Mutations in a nanobody designed against a Davidia involucrata protein

The target is the DCD domain-containing protein of Davidia involucrata, possibly a single domain of it: MFRSRFTIRPKFHPWSTRFSMEYGEEENGIVGRFLEAGAIFMSNIATKSECFKRKLFGLPSAQANFVKHVKAGMLLFLFEFERRELYGVFRACSNGSMNIVPHAFSSSRKQFPAQVRFTLLRDCRPLYEHEFRDAIKNNYFSLKKFNFGLFENQVRKLMWFNFHEF

The starting nanobody, numbered sequentially along its chain, is: QVQLQESGGGLVQAGGSLRLSCAASGSTSDIMAMGWYRQAPGKQRELVAAIRSNGITKYANSVKGRFTISRDNAANTVYLQMNSLKPEDTAVYYCNVKQPSGLWGAVEYWGQGTQVTVSS

All structures and outcomes here come from computational prediction, and none is measured at the bench.

1. Met32→Glu, in CDR1, is predicted to diminish binding sharply. The methionine lies against the target's Lys157, Trp160 and Phe161, whereas the mutant cannot be placed reliably on the target. A carboxylate is probably a poor neighbour for the two aromatic rings, even with a lysine nearby.

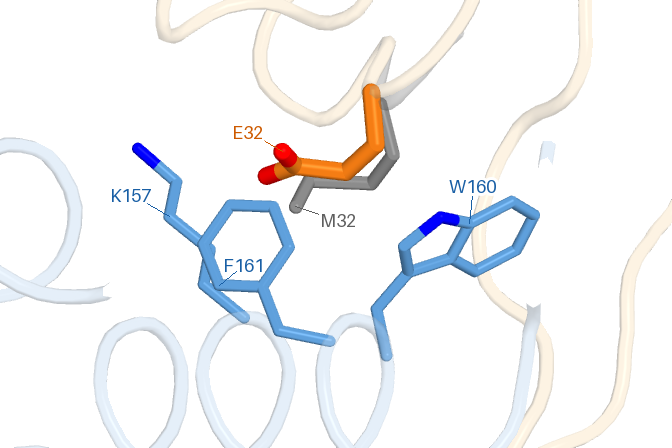
Met32→Glu laid onto the parent's pose, with the old side chain gray, the new one orange and target residues Lys157, Trp160 and Phe161 blue. Only one of the repeated predictions is pictured each time, with dashes for its possible hydrogen bonds; a bond that most other predictions lack is treated as absent in the text.

2. Met32→Phe/Asn54→Leu/Ala106→Val, spanning all three CDRs, scores far below the parent sequence, still the starting design. In the parent, Asn54 hydrogen-bonds to the backbone of target Glu131, and Met32 and Ala106 both touch target Trp160. Leucine's side chain cannot make that bond, and the other replacements may crowd the tryptophan, but the mutant's pose is too uncertain to tell.

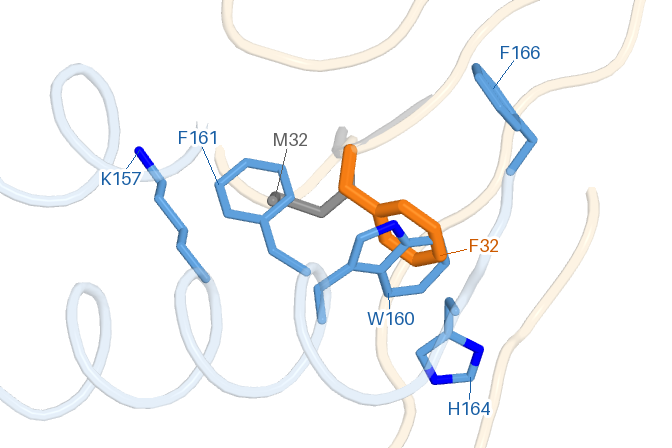
Met32→Phe laid onto the parent's pose, near target Lys157, Trp160 and Phe161.

3. With Asn54→His, in CDR2, computed binding goes down. Histidine still touches target Glu131 and Phe161 but loses the backbone hydrogen bond to Glu131, and the binder's Arg52 lets go of Phe161. A new contact between binder Leu103 and target Met159 does not compensate. The compact amide seems to fit here better than a ring.

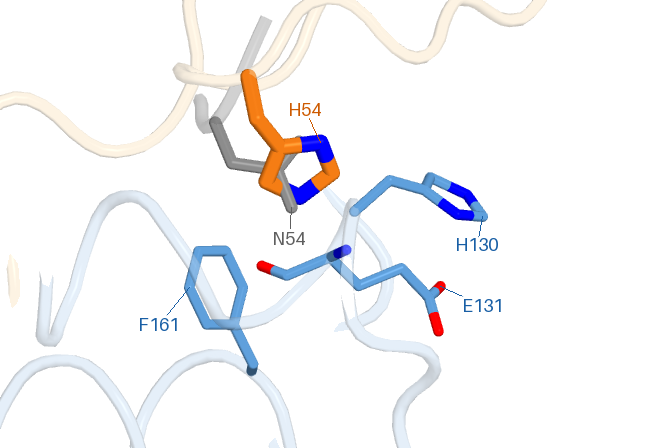
Asn54→His beside target His130, Glu131 and Phe161.

4. Thr57→Arg, also in CDR2, leaves predicted binding essentially unchanged and is not kept. Either residue only grazes target Phe166, so the added length and charge appear to find no partner.

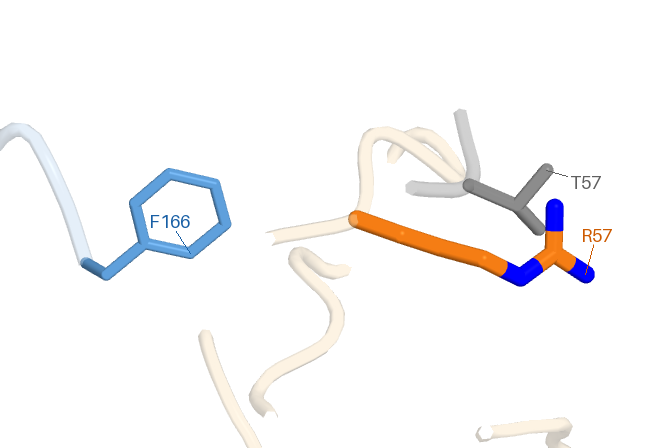
Thr57→Arg with target Phe166.

5. Met32→Ile makes the modelled interaction weaker. Isoleucine keeps methionine's contacts with target Lys157, Trp160 and Phe161, but the surroundings shift. Binder Ala33 and Arg52 reach target Trp160, and binder Ser53 hydrogen-bonds to target Asp134. Meanwhile, binder Lys98 loses its bond to the backbone of target Phe166, and binder Ala106 leaves Trp160. These CDR3 losses may outweigh the gains.

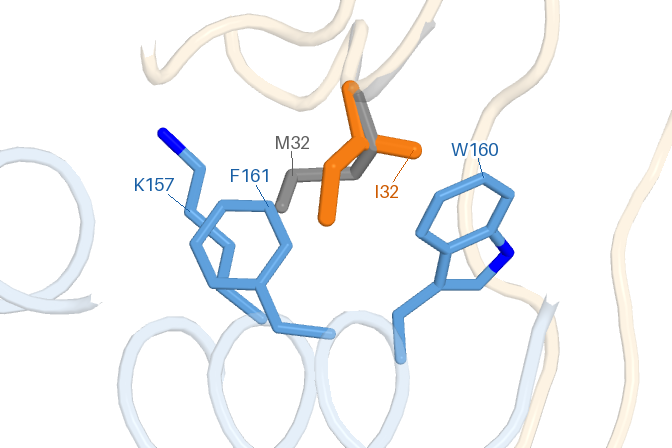
Met32→Ile with target Lys157, Trp160 and Phe161, the old binder laid onto the new pose.

6. Leu103→Tyr, in CDR3, is predicted to boost binding. Leucine rests only on Leu75, in a target strand. Tyrosine keeps that contact and extends to Glu152, Val155, Arg156 and Met159 along a target helix. Its broad ring plausibly covers nonpolar surface that leucine leaves open, while the hydroxyl suits the charged rim. The mutant becomes the parent sequence.

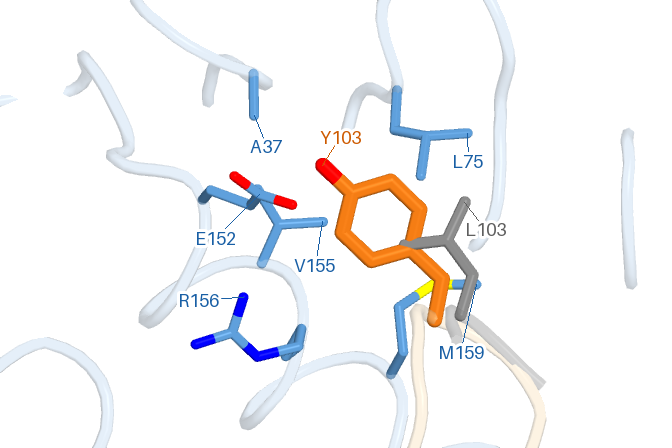
Leu103→Tyr among target Leu75, Glu152, Val155, Arg156 and Met159.

7. Trp104→Tyr, at the next CDR3 position, scores above its parent. Tyrosine preserves tryptophan's packing against target Leu121, Met159 and Phe163, along with the main-chain hydrogen bond to target His164. It also hydrogen-bonds to target Arg91, the likeliest source of the gain. Both tyrosines are carried forward.

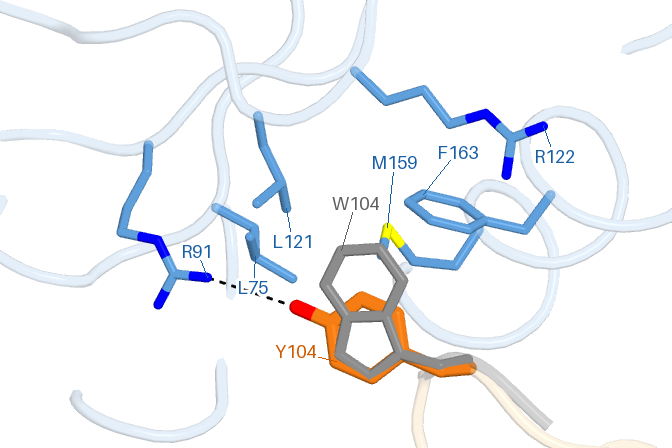
Trp104→Tyr among target Arg91, Leu121, Met159 and Phe163.

8. After Ile51→Phe, in CDR2, computed binding stays about level, and isoleucine is retained. Both side chains merely brush target Phe166, so the ring adds no appreciable interface.

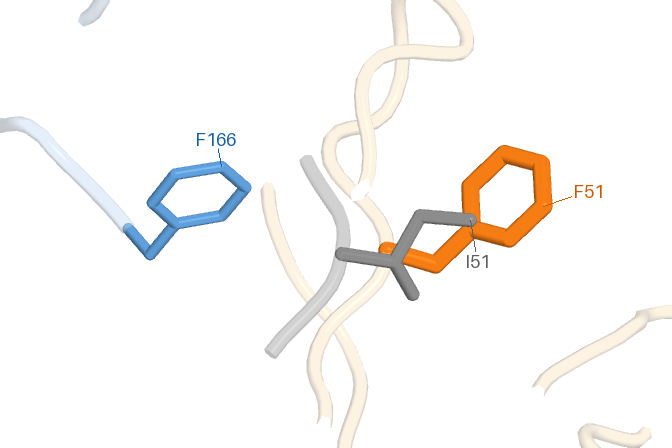
Ile51→Phe with target Phe166.

9. Asn54→Thr/Lys58→Arg/Lys98→Trp, in CDR2 and CDR3, makes the modelled interaction much weaker. Thr54 keeps target Phe161 but loses Glu131 and its hydrogen bond. Arg58 trades the parent's salt bridge with target Glu165 for a bond to the backbone of target Phe166. Trp98 still touches target Trp160 but gives up both the packing and the hydrogen bond to Phe166. With several polar links disturbed together, no one mutation can be singled out.

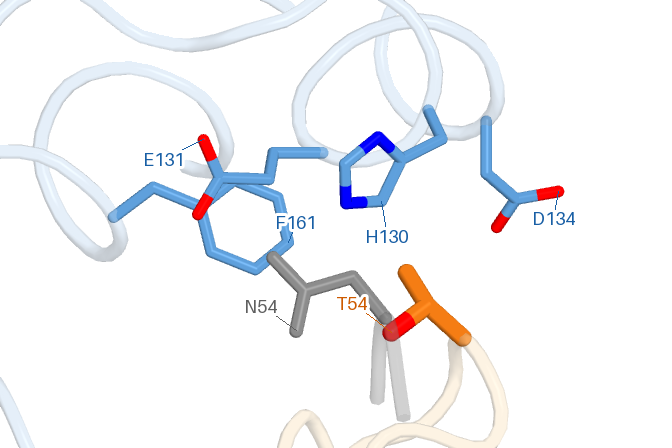
Asn54→Thr near target Glu131, Asp134 and Phe161.

10. The reversion Tyr103→Leu scores below the parent sequence. Leucine reaches target Leu75 and Met159 but not Glu152, Val155 or Arg156. The advantage of tyrosine's wider footprint thus appears to persist with Tyr104 beside it.

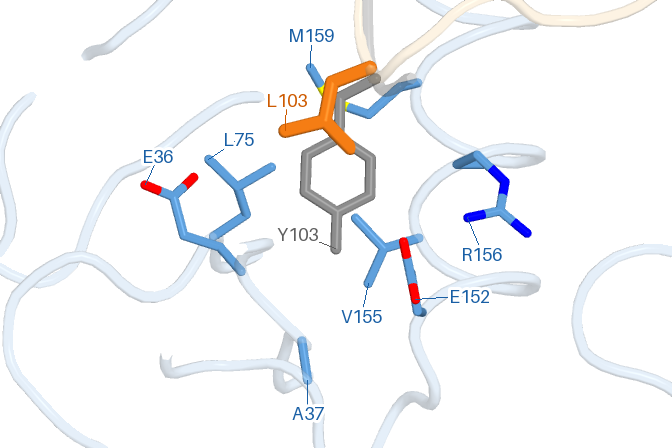
Tyr103→Leu among target Leu75, Glu152, Val155, Arg156 and Met159.

11. For Met32→Ala/Ala33→Thr/Tyr103→Leu, computed binding goes down steeply. Ala32 keeps target Trp160 but falls short of Lys157 and Phe161, and Leu103 again covers less of the target helix. Thr33 hydrogen-bonds to target Trp160 and touches Phe166, both of which alanine only skims, while binder Lys58 loses its salt bridge. The drop exceeds that from Tyr103→Leu alone, which suggests that the CDR1 pair adds a cost.

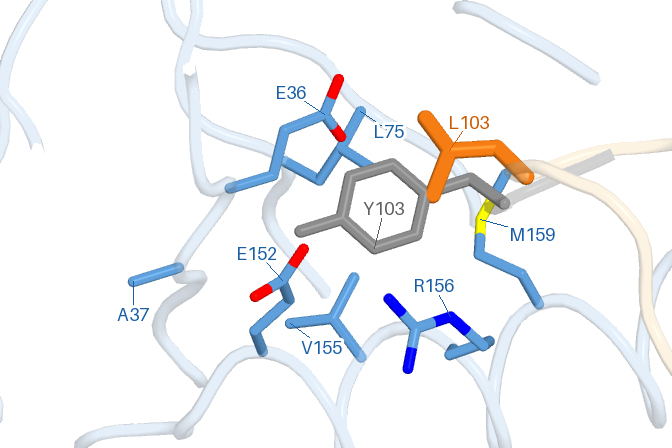
Tyr103→Leu in this triple mutant, with target Leu75, Val155, Arg156 and Met159.

12. Tyr103→Gln is predicted to diminish binding greatly. Tyrosine's broad contact gives way to glancing touches on target Leu75, Arg91 and Met159. The order of tyrosine, then leucine, then glutamine implies that this site rewards nonpolar bulk, which a flexible amide cannot supply.

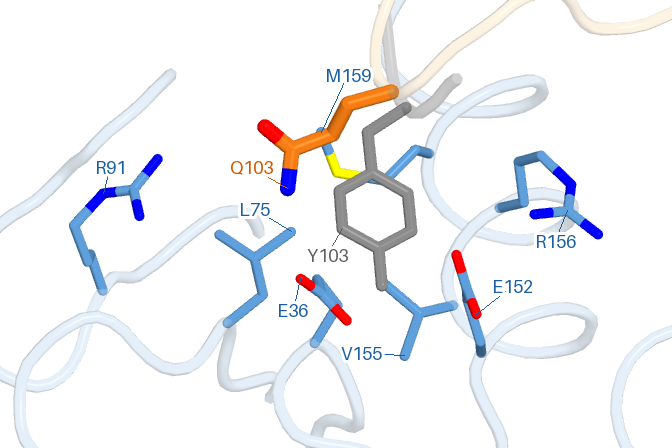
Tyr103→Gln near target Leu75, Arg91, Val155 and Met159.

13. Pro100→Ile, in CDR3, scores well below the parent sequence. Isoleucine keeps proline's contacts with target Arg156 and Trp160 and even adds Lys157, so the contacts do not explain the loss. Proline may help hold the loop in shape for the two tyrosines.

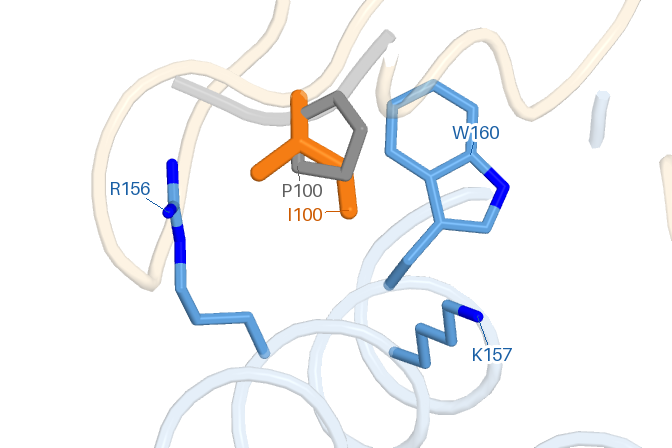
Pro100→Ile beside target Arg156, Lys157 and Trp160.

14. With Met32→Leu/Lys58→Val/Tyr104→Leu, the modelled interaction gets far weaker. No dependable pose emerges, so the new contacts are unknown. Valine cannot reproduce Lys58's salt bridge to target Glu165, and Leu104 lacks both the ring and the hydroxyl that can bond to target Arg91. Either could matter, as could the change at binder position 32.

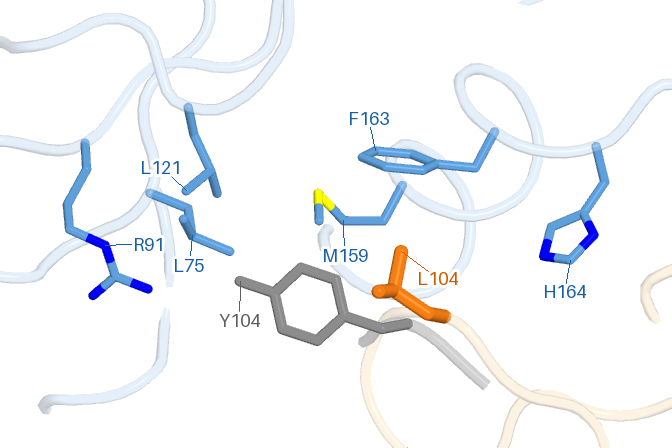
Tyr104→Leu with target Arg91, Leu121, Met159 and Phe163.

15. Met32→Ala/Tyr103→Leu/Tyr104→Phe brings a large fall in computed binding. Ala32 touches only target Trp160, and Leu103 only target Leu75. Phe104 retains target Met159, Phe163 and the main-chain bond to His164, but loses Leu121 and, lacking a hydroxyl, the bond to Arg91. A new hydrogen bond from binder Ser53 to target Asp134 evidently cannot offset this general thinning of the interface.

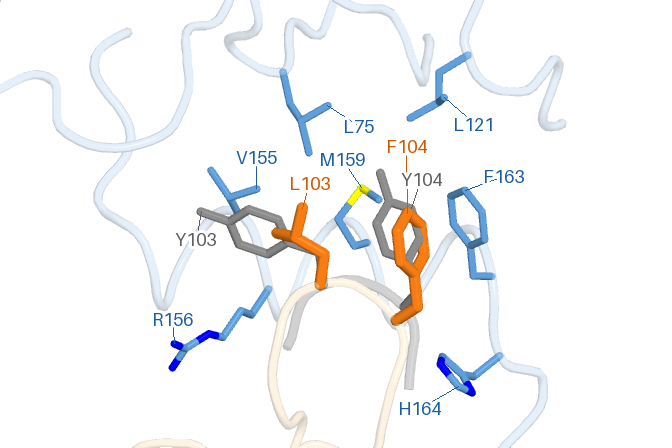
Tyr103→Leu and Tyr104→Phe near target Leu75, Leu121, Met159 and Phe163.

16. Ile31→Leu/Met32→Ile/Ala106→Thr, in CDR1 and CDR3, is predicted to boost binding and becomes the parent sequence. Binder position 31 makes no lasting target contact before or after, and Ile32 keeps target Lys157, Trp160 and Phe161. Thr106 hydrogen-bonds to Trp160, where alanine simply rests against it. Binder Arg52 gains contact with Trp160 as binder Lys98 loses it, and binder Ser53 bonds to target Asp134. Since Met32→Ile alone scores below the starting design, its effect may depend on its neighbours. The threonine's bond is a plausible contributor, but no mutant isolates it.

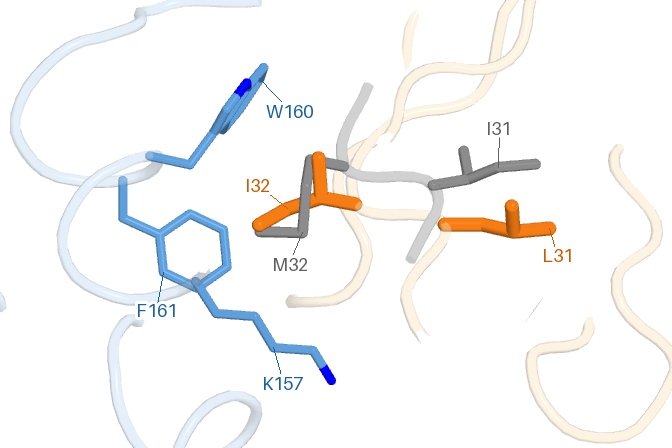
Met32→Ile and Ile31→Leu with target Lys157, Trp160 and Phe161.

17. Asn54→Tyr makes the modelled interaction markedly weaker. The ring lies against target His130 and Arg133, abandoning Phe161 and the hydrogen bond to Glu131. A new salt bridge between binder Asp30 and target Lys157 does not rescue it. As with histidine and threonine, the loss of asparagine's bond accompanies a poorer prediction.

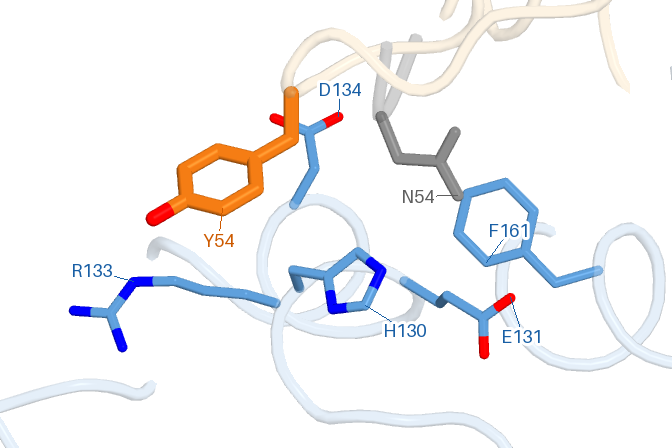
Asn54→Tyr near target His130, Glu131, Arg133 and Phe161.

18. With Gly102→Asn, in CDR3, computed binding goes down. Both residues make only marginal contact with target Arg156, and binder Asp30 gains a salt bridge to that arginine, so the contacts leave the decline unexplained. The loop may need glycine's backbone freedom.

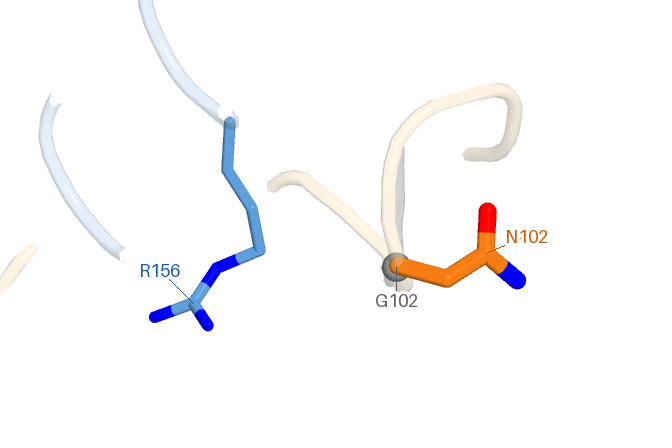
Gly102→Asn with target Arg156.

The best design is the mutant from paragraph 16, which carries Ile31→Leu/Met32→Ile/Leu103→Tyr/Trp104→Tyr/Ala106→Thr. It scores far above the starting design, and its interface is modelled with confidence.

Its sequence is: QVQLQESGGGLVQAGGSLRLSCAASGSTSDLIAMGWYRQAPGKQRELVAAIRSNGITKYANSVKGRFTISRDNAANTVYLQMNSLKPEDTAVYYCNVKQPSGYYGTVEYWGQGTQVTVSS

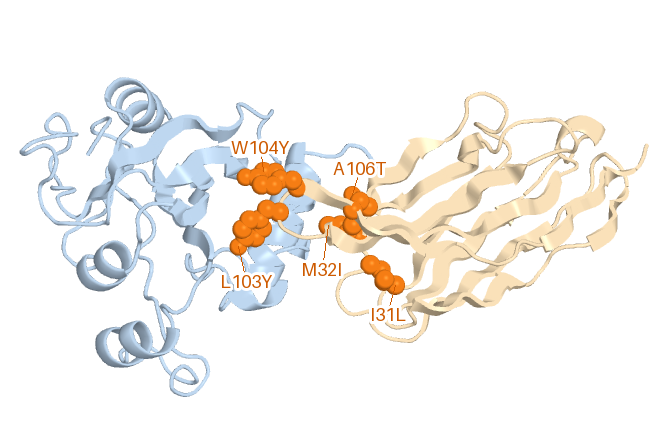
The whole final complex, with the target pale blue, the binder pale orange and the side chains that differ from the start as orange spheres.

The predictions favor a binder that covers the target's helical surface from Glu152 to Phe163 and holds the tail ending at Phe166. The clearest preference is for tyrosine at binder positions 103 and 104, the first spanning target Leu75 and the helix, the second combining aromatic packing with a hydrogen bond to target Arg91. Binder position 32 suits a medium-sized nonpolar side chain against target Trp160 and Phe161: methionine, or isoleucine in the company of Leu31 and Thr106. Position 54 suits asparagine, which bonds to the backbone of target Glu131. Binder Arg52 and Lys98 anchor the tail through its backbone, with Lys58 alongside, although none is varied alone.

The predictions argue against an acidic side chain at binder position 32, rings at 54, smaller or purely polar side chains at 103, and replacing Pro100 or Gly102, which may shape CDR3. Added bulk at positions 51 and 57 brings no predicted benefit.